The nanobody covers a largely hydrophobic surface of an excisionase family DNA binding protein from Amycolatopsis, formed by the first few residues of the chain, the ends of helices and the loops that follow them. The structures and binding effects described here, however reasonable they look, are computed and have not been measured.

The target sequence is: MRIATRAGRPAHYTISQAASMLGVGEPRIHRAIRLGTLRAERRNGRLVIPAPALIKLLGRPMVGGAG

The starting nanobody sequence is: QVQLVESGGGLVQTGGSLRLSCAASGRTSSNLAMGWFRQAPGKEREFVSSIVLLGDIMFYANSVKGRFTISRDNAKNTVYLQMNSLKAEDTAVYYCAANTRGLYGVITAATYDYWGQGTQVTVSS

Modelled complex:
Amino acid sequence: MRIATRAGRPAHYTISQAASMLGVGEPRIHRAIRLGTLRAERRNGRLVIPAPALIKLLGRPMVGGAG
Amino acid sequence: QVQLVESGGGLVQTGGSLRLSCAASGRTSSNLAMGWFRQAPGKEREFVSSIVLLGDIMFYANSVKGRFTISRDNAKNTVYLQMNSLKAEDTAVYYCAANTRGLYGVITAATYDYWGQGTQVTVSS
């Protein structure tokens, strides 16, 4: 799988930004972090999602269907 | 509801180029990702490329090895697939797809809830 992004992509996303990109509520982002399916970091006291972690989640084959 | 209409398919010789278009209409503000899949006779539908619309994150199957480029025109709700250096193995019906129900993978056909009718691409020697 080859992945490309538009120039100027942020290195990290806020929880709100990740939720918006994935089209889910913030509780689902927090659940993914708690379960270990989405890596998060603290920066300046703020929980953020590294861009590579979000991209890795997006690029996974889906098991159990959209549904 | 979203409607997707593909265009730009046709007959082309090996090494040639084609540009596919996918025009989206209807409730397009719900689109989270759009993508291209292809299906050759007797084969399973195969992921080709996709784009996550917020942030323009683009994904490509290994089989298209820098030969294909996905892009979009926000003003027209249209996604493009530029196909260069075409090979006989690229012969297939190409389908445009849209995800409106939340992303948890953009390379799997099951995550896409709207599909176009397909456009034939035929690459001859």

Both chains are numbered sequentially, without an antibody numbering scheme. The binder's CDR2 region runs alongside target Arg2 to Arg6, while CDR3 lies across target Leu22 and the stretch from Leu57 to Met62. Each mutant is compared with the parent sequence, meaning the best design up to that point.

Mutating tyrosine 104 to phenylalanine in CDR3 leaves computed binding about the same. The tyrosine rests on target Leu57, whereas the phenylalanine, lacking the hydroxyl, lies against target Val24 and Arg28. One contact patch seems to be traded for another of similar worth, and the mutation is not kept.

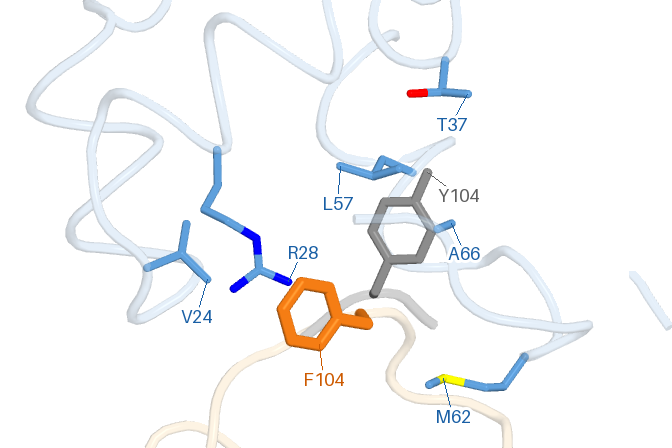
Tyrosine 104 to phenylalanine near target Val24, Arg28 and Leu57, with the old side chain in gray, the new one in orange and target residues in blue. Each close-up shows one of several predicted models, with close polar atoms joined by dashes; a bond that most other predictions lack is treated as absent in the text.

Leucine 103 to phenylalanine is expected neither to help nor to hurt. Both residues form a backbone hydrogen bond with target Leu22 and touch target Leu22 and Leu58. The larger ring finds no new partner, although binder Tyr104 now reaches target Met62. The parent sequence stands.

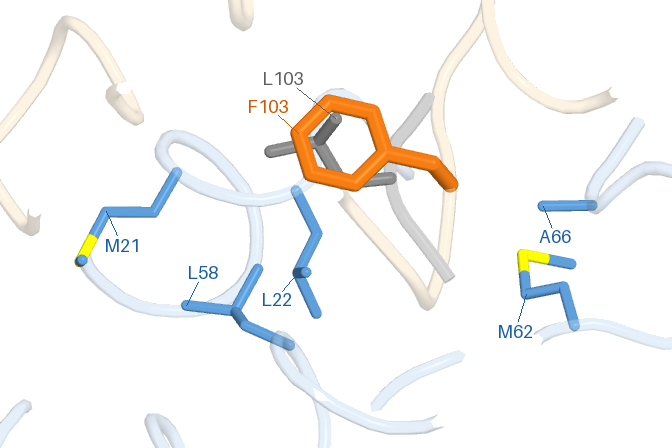
Leucine 103 to phenylalanine, with target Met21, Leu22 and Leu58.

The mutant combining isoleucine 57 to arginine, glycine 105 to serine and alanine 110 to arginine is expected to be a much weaker binder. It has no reliably modelled binding position. In the parent sequence, Ile57 of CDR2 sits against target Thr5, Met21 and Ile55, while the two CDR3 residues only graze the target. A charge in that mostly nonpolar site could be costly, but the three effects cannot be separated.

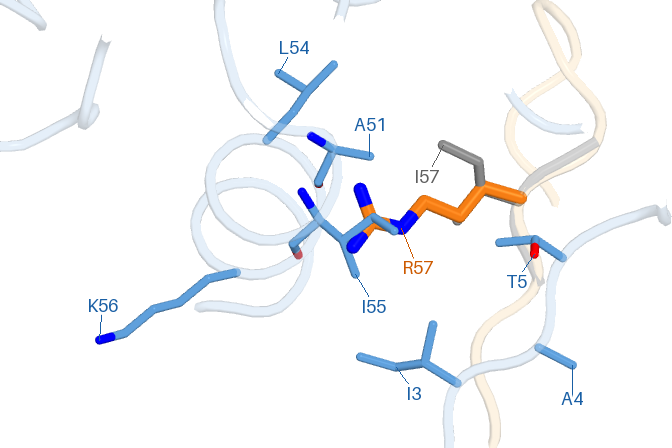
Isoleucine 57 to arginine near target Thr5 and Ile55, with the mutant laid onto the earlier design's pose.

With threonine 108 to proline, computed binding is essentially unchanged. The threonine contacts target Met62 and hydrogen bonds to its backbone, whereas proline merely brushes target Pro61 to Val63. Binder Val52, Ile107 and Thr111 also lose contacts. These losses do not explain the even result, and threonine stays.

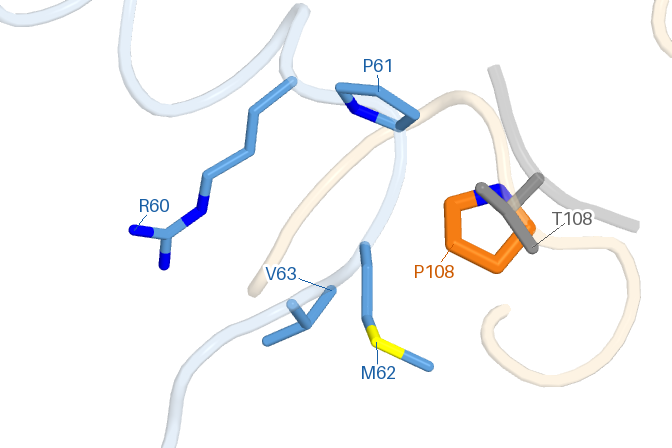
Threonine 108 to proline beside target Pro61, Met62 and Val63.

Valine 106 to leucine is expected to hurt greatly. The valine both nestles against target Leu58 and shares a backbone hydrogen bond with it, but the mutant cannot be placed on the target with confidence. Since leucine is also hydrophobic, the likely issue is shape: a short, beta-branched side chain may suit this close approach of the two backbones.

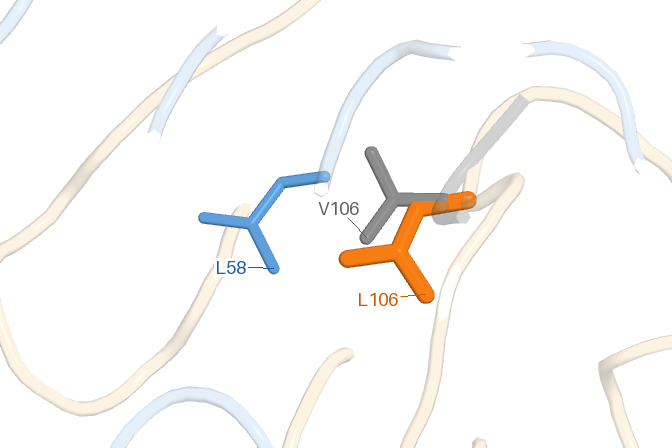
Valine 106 to leucine next to target Leu58.

Phenylalanine 59 to valine, in CDR2, gives a poorer predicted binder. The ring spans target Ile3, Ile55, Leu58 and Gly59, while valine reaches only Met1 and Ile3. Binder Leu103 gains a backbone hydrogen bond and packing with target Met21, but binder Leu32, Val52 and Leu54 lose contacts. Valine appears too small to bridge this hydrophobic patch.

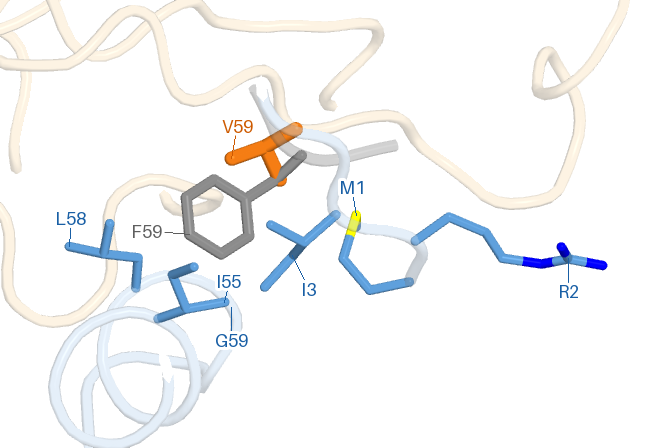
Phenylalanine 59 to valine among target Met1, Ile3, Ile55, Leu58 and Gly59.

When methionine 58 to isoleucine, arginine 101 to phenylalanine and isoleucine 107 to histidine are combined, computed binding goes down sharply. No dependable complex emerges. In the parent sequence, Met58 pairs its backbone with target Ala4 and touches Ala4 and Thr5, Ile107 lies on target Met1 and Gly59 to Pro61, and Arg101 has no lasting contact. Disturbing either packed residue might be responsible, though no single mutation can be blamed.

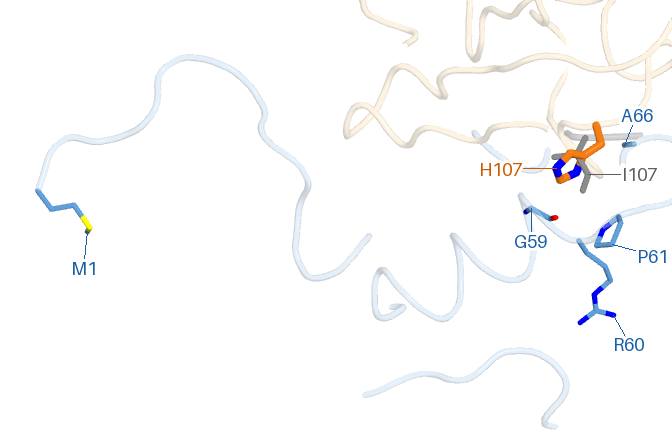
Isoleucine 107 to histidine, with target Met1, Gly59, Arg60 and Pro61.

Leucine 103 to alanine yields a predicted binder on a par with the parent sequence, which is retained. Alanine keeps the backbone hydrogen bond and contact with target Leu22 but no longer reaches Leu58. Binder Val106 also loses its packing on target Leu58, while binder Gly105 gains a backbone hydrogen bond there. As both alanine and phenylalanine are tolerated, position 103 probably contributes mainly through its backbone.

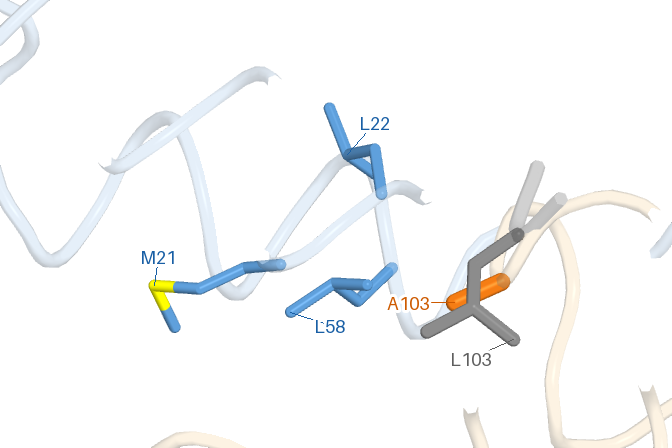
Leucine 103 to alanine, with target Met21, Leu22 and Leu58.

Glycine 105 to serine, now on its own, is expected to help. The glycine only skims target Leu57, Leu58 and Arg60, whereas serine hydrogen bonds to the backbone of target Arg60 and leans on Met62. Binder Val52 loses its contact with target Leu58, but a small hydroxyl satisfying an exposed backbone group plausibly outweighs this. The mutant becomes the parent sequence.

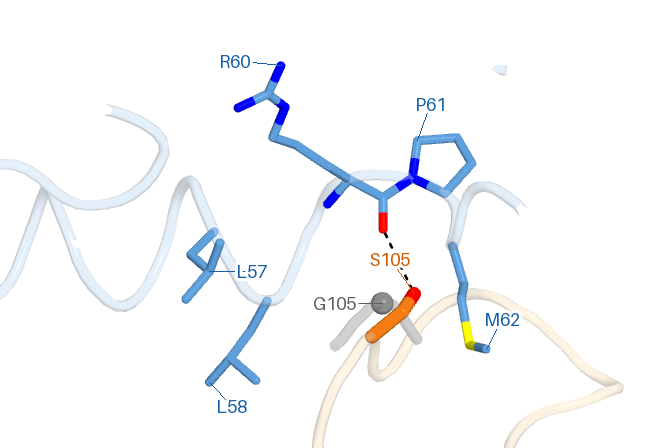
Glycine 105 to serine near target Leu58, Arg60 and Met62.

Tyrosine 104 to glutamate makes little difference to computed binding. In the new parent sequence the tyrosine hydrogen bonds to target Arg28. Glutamate forms no salt bridge with that arginine and settles on target Met62, from which binder Thr111 withdraws. The tyrosine's hydrogen bond thus looks dispensable, and the mutation is not adopted.

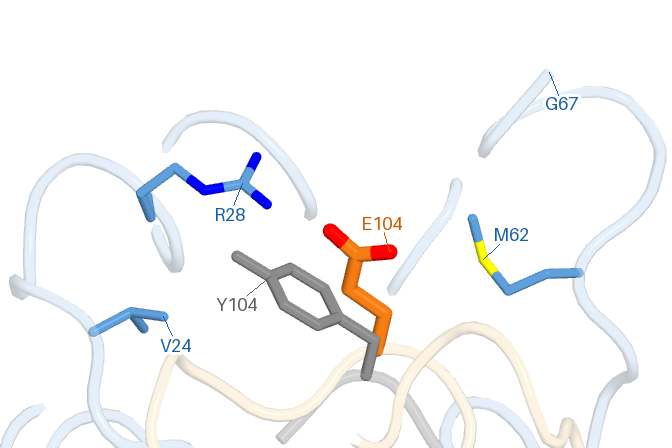
Tyrosine 104 to glutamate, with target Val24, Arg28 and Met62.

After serine 105 to glutamate, computed binding goes down. The longer side chain touches target Leu58 and Arg60 to Met62 but gives up the hydrogen bond to the Arg60 backbone, perhaps because a carboxylate cannot donate one. Binder Thr108 and Thr111 also lose their packing on target Met62, and binder Lys65 comes near the like charge of target Arg2.

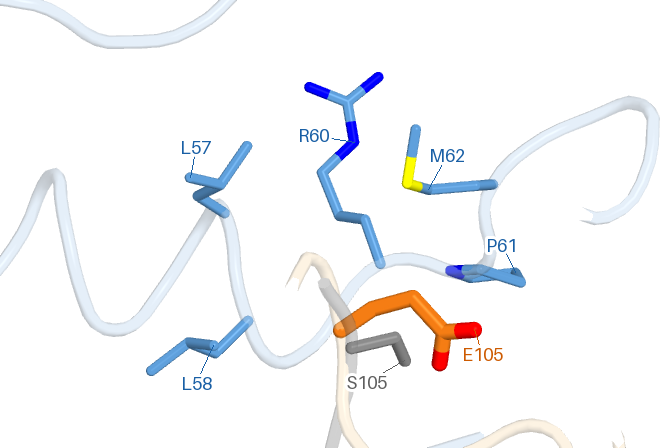
Serine 105 to glutamate alongside target Leu58, Arg60, Pro61 and Met62.

The phenylalanine 59 to glutamine mutant is expected to be a weaker binder. Glutamine touches target Ile55 and hydrogen bonds to its backbone, but abandons the ring's contacts with target Ile3, Leu58 and Gly59. Together with the valine result, this suggests that the site needs broad nonpolar coverage, which a polar bond does not replace.

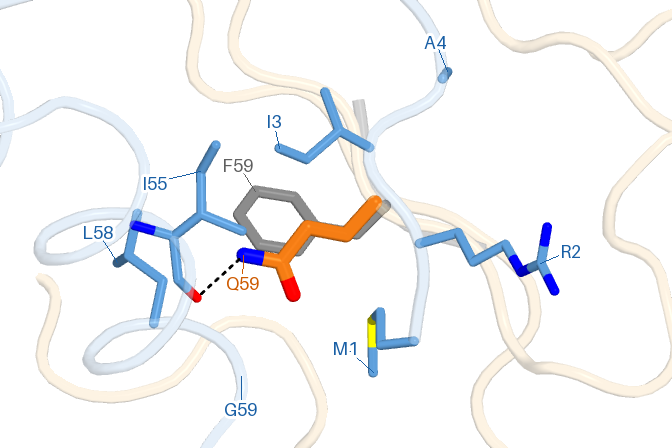
Phenylalanine 59 to glutamine among target Ile3, Ile55, Leu58 and Gly59.

Together, leucine 32 to valine, leucine 54 to isoleucine and aspartate 56 to asparagine give a better predicted binder. Val32 in CDR1 adds target Leu22 to the existing contact with Gly23, and Ile54 in CDR2 stays on target Ser20 and Met21. Asp56, which forms a salt bridge with target Arg6 in the starting design, has no steady partner in the parent sequence, and neither does Asn56. Binder Ile57 and Thr111 lose contact with target Ile55 and Met62, respectively. A closer fit at this helix end is possible, but the gain belongs to the set, and all three mutations enter the parent sequence.

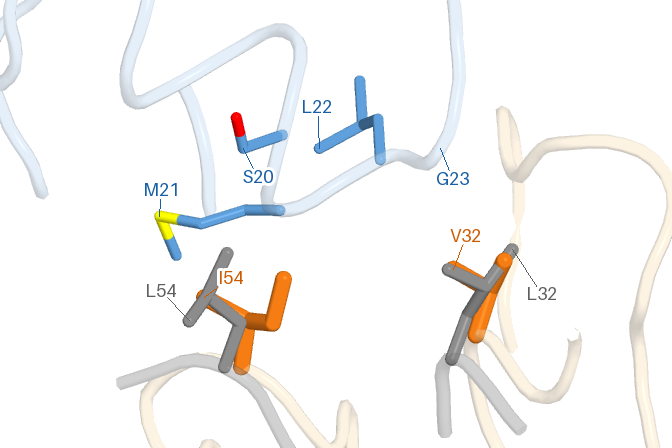
Leucine 32 to valine and leucine 54 to isoleucine beside target Ser20 to Gly23.

Combining leucine 103 to tyrosine, tyrosine 104 to leucine and threonine 111 to phenylalanine produces a far poorer predicted binder. Tyr103 preserves the leucine's contacts, but Leu104 gives up the hydrogen bond and packing with target Arg28 and hardly meets the surface. Phe111 presses on target Met62 and Gly65, where threonine made only a glancing contact, and binder Thr108 loses its packing on Met62. The loop may be unsettled by these changes, whose separate shares are unknown.

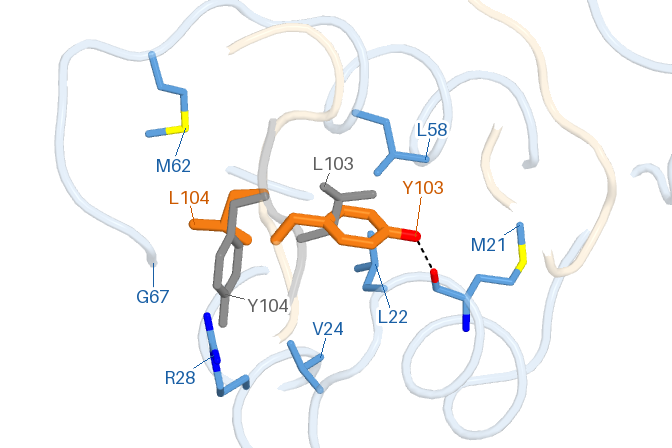
Leucine 103 to tyrosine and tyrosine 104 to leucine, with target Leu22, Arg28, Leu58 and Met62.

Tyrosine 104 to phenylalanine, made in the current parent sequence, is expected to give a stronger binder. The hydrogen bond to target Arg28 disappears, but the ring now contacts target Leu22, Val24, Leu57 and Met62 as well as Arg28. Binder Leu103 loses its packing, while binder Met58 and Tyr60 gain contact with target Ala4 and Arg2. The same mutation was neutral in the starting design, so the intervening changes may let the ring sit more fully in this hydrophobic site. It is carried forward.

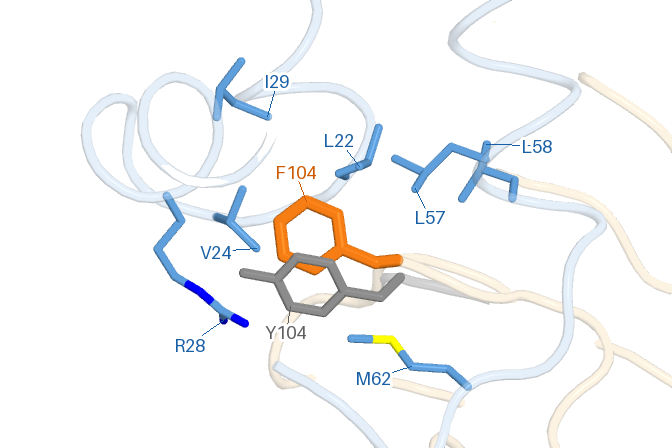
Tyrosine 104 to phenylalanine among target Leu22, Val24, Arg28, Leu57 and Met62.

Valine 106 to arginine sends computed binding steeply down. Arginine holds no steady contact, so both the packing and the backbone hydrogen bond with target Leu58 are lost. Binder Val32 and Tyr60 also release target Leu22 and Arg2. As with leucine, a longer side chain seems not to fit, and here it also brings a charge to a nonpolar surface.

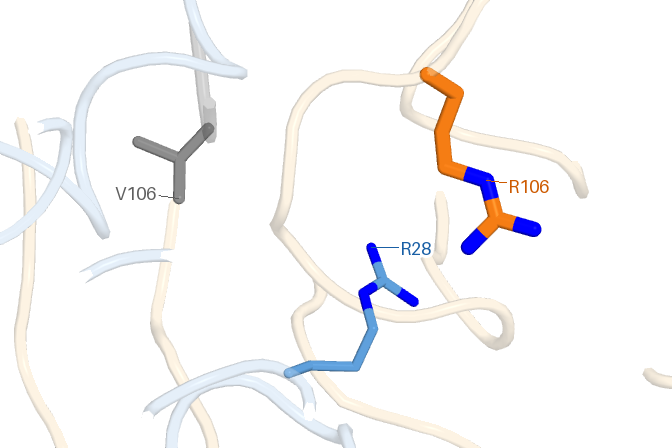
Valine 106 to arginine near target Arg28, with the old binder laid onto the new pose.

Serine 105 to alanine is expected to hurt severely. Alanine still touches target Met62 but cannot make the side-chain hydrogen bond to the Arg60 backbone. Binder Met58 and Phe59 lose contacts, while Val52, Phe104 and Thr111 gain them. Glycine, glutamate and alanine all lack this bond and all fare worse than serine, which points to the hydroxyl, although the contacts do not fully explain so large a drop.

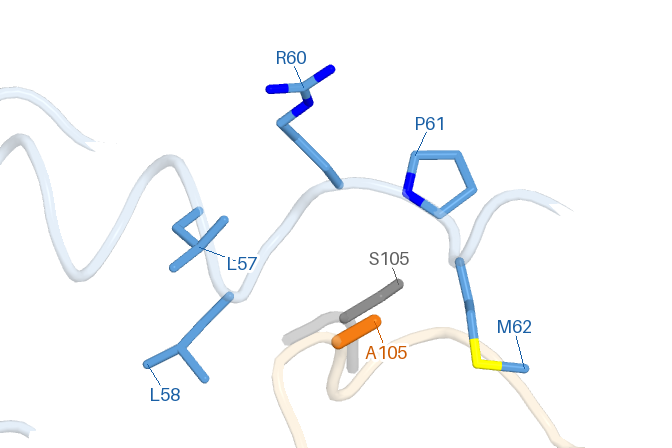
Serine 105 to alanine near target Arg60, Pro61 and Met62.

The best design carries leucine 32 to valine, leucine 54 to isoleucine, aspartate 56 to asparagine, tyrosine 104 to phenylalanine and glycine 105 to serine. It is expected to be a much stronger binder than the starting nanobody, and its interface is modelled with confidence.

Its sequence is: QVQLVESGGGLVQTGGSLRLSCAASGRTSSNVAMGWFRQAPGKEREFVSSIVLIGNIMFYANSVKGRFTISRDNAKNTVYLQMNSLKAEDTAVYYCAANTRGLFSVITAATYDYWGQGTQVTVSS

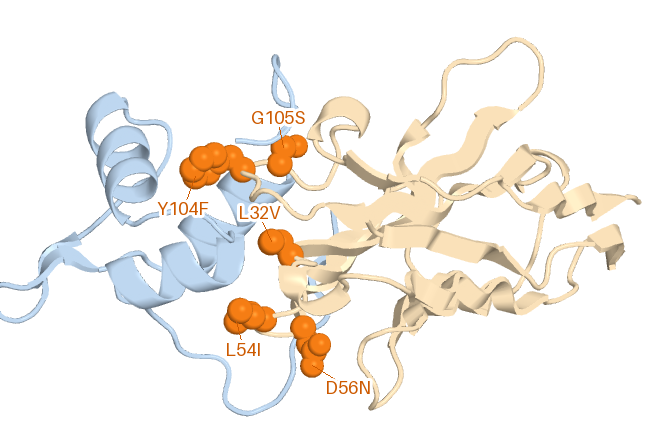
The whole final complex, with the target in pale blue, the binder in pale orange and side chains that differ from the start as orange spheres.

The predictions favor a binder that covers this target's hydrophobic patches while hydrogen bonding to its exposed backbone. The clearest preferences are a large aromatic ring at binder position 59 over target Ile55, Leu58 and Gly59, a compact valine at 106 against target Leu58, and a serine hydroxyl at 105 for the backbone of target Arg60. Phenylalanine is favored at 104 once the other retained mutations are present. Binder Val32, Ile54, Ile57, Met58 and Ile107 supply further nonpolar contact, though none is tested alone, while positions 103 and 108 tolerate the single substitutions tried. The changes to avoid are a smaller or polar residue at 59, a longer or charged one at 106, and loss of the hydroxyl at 105.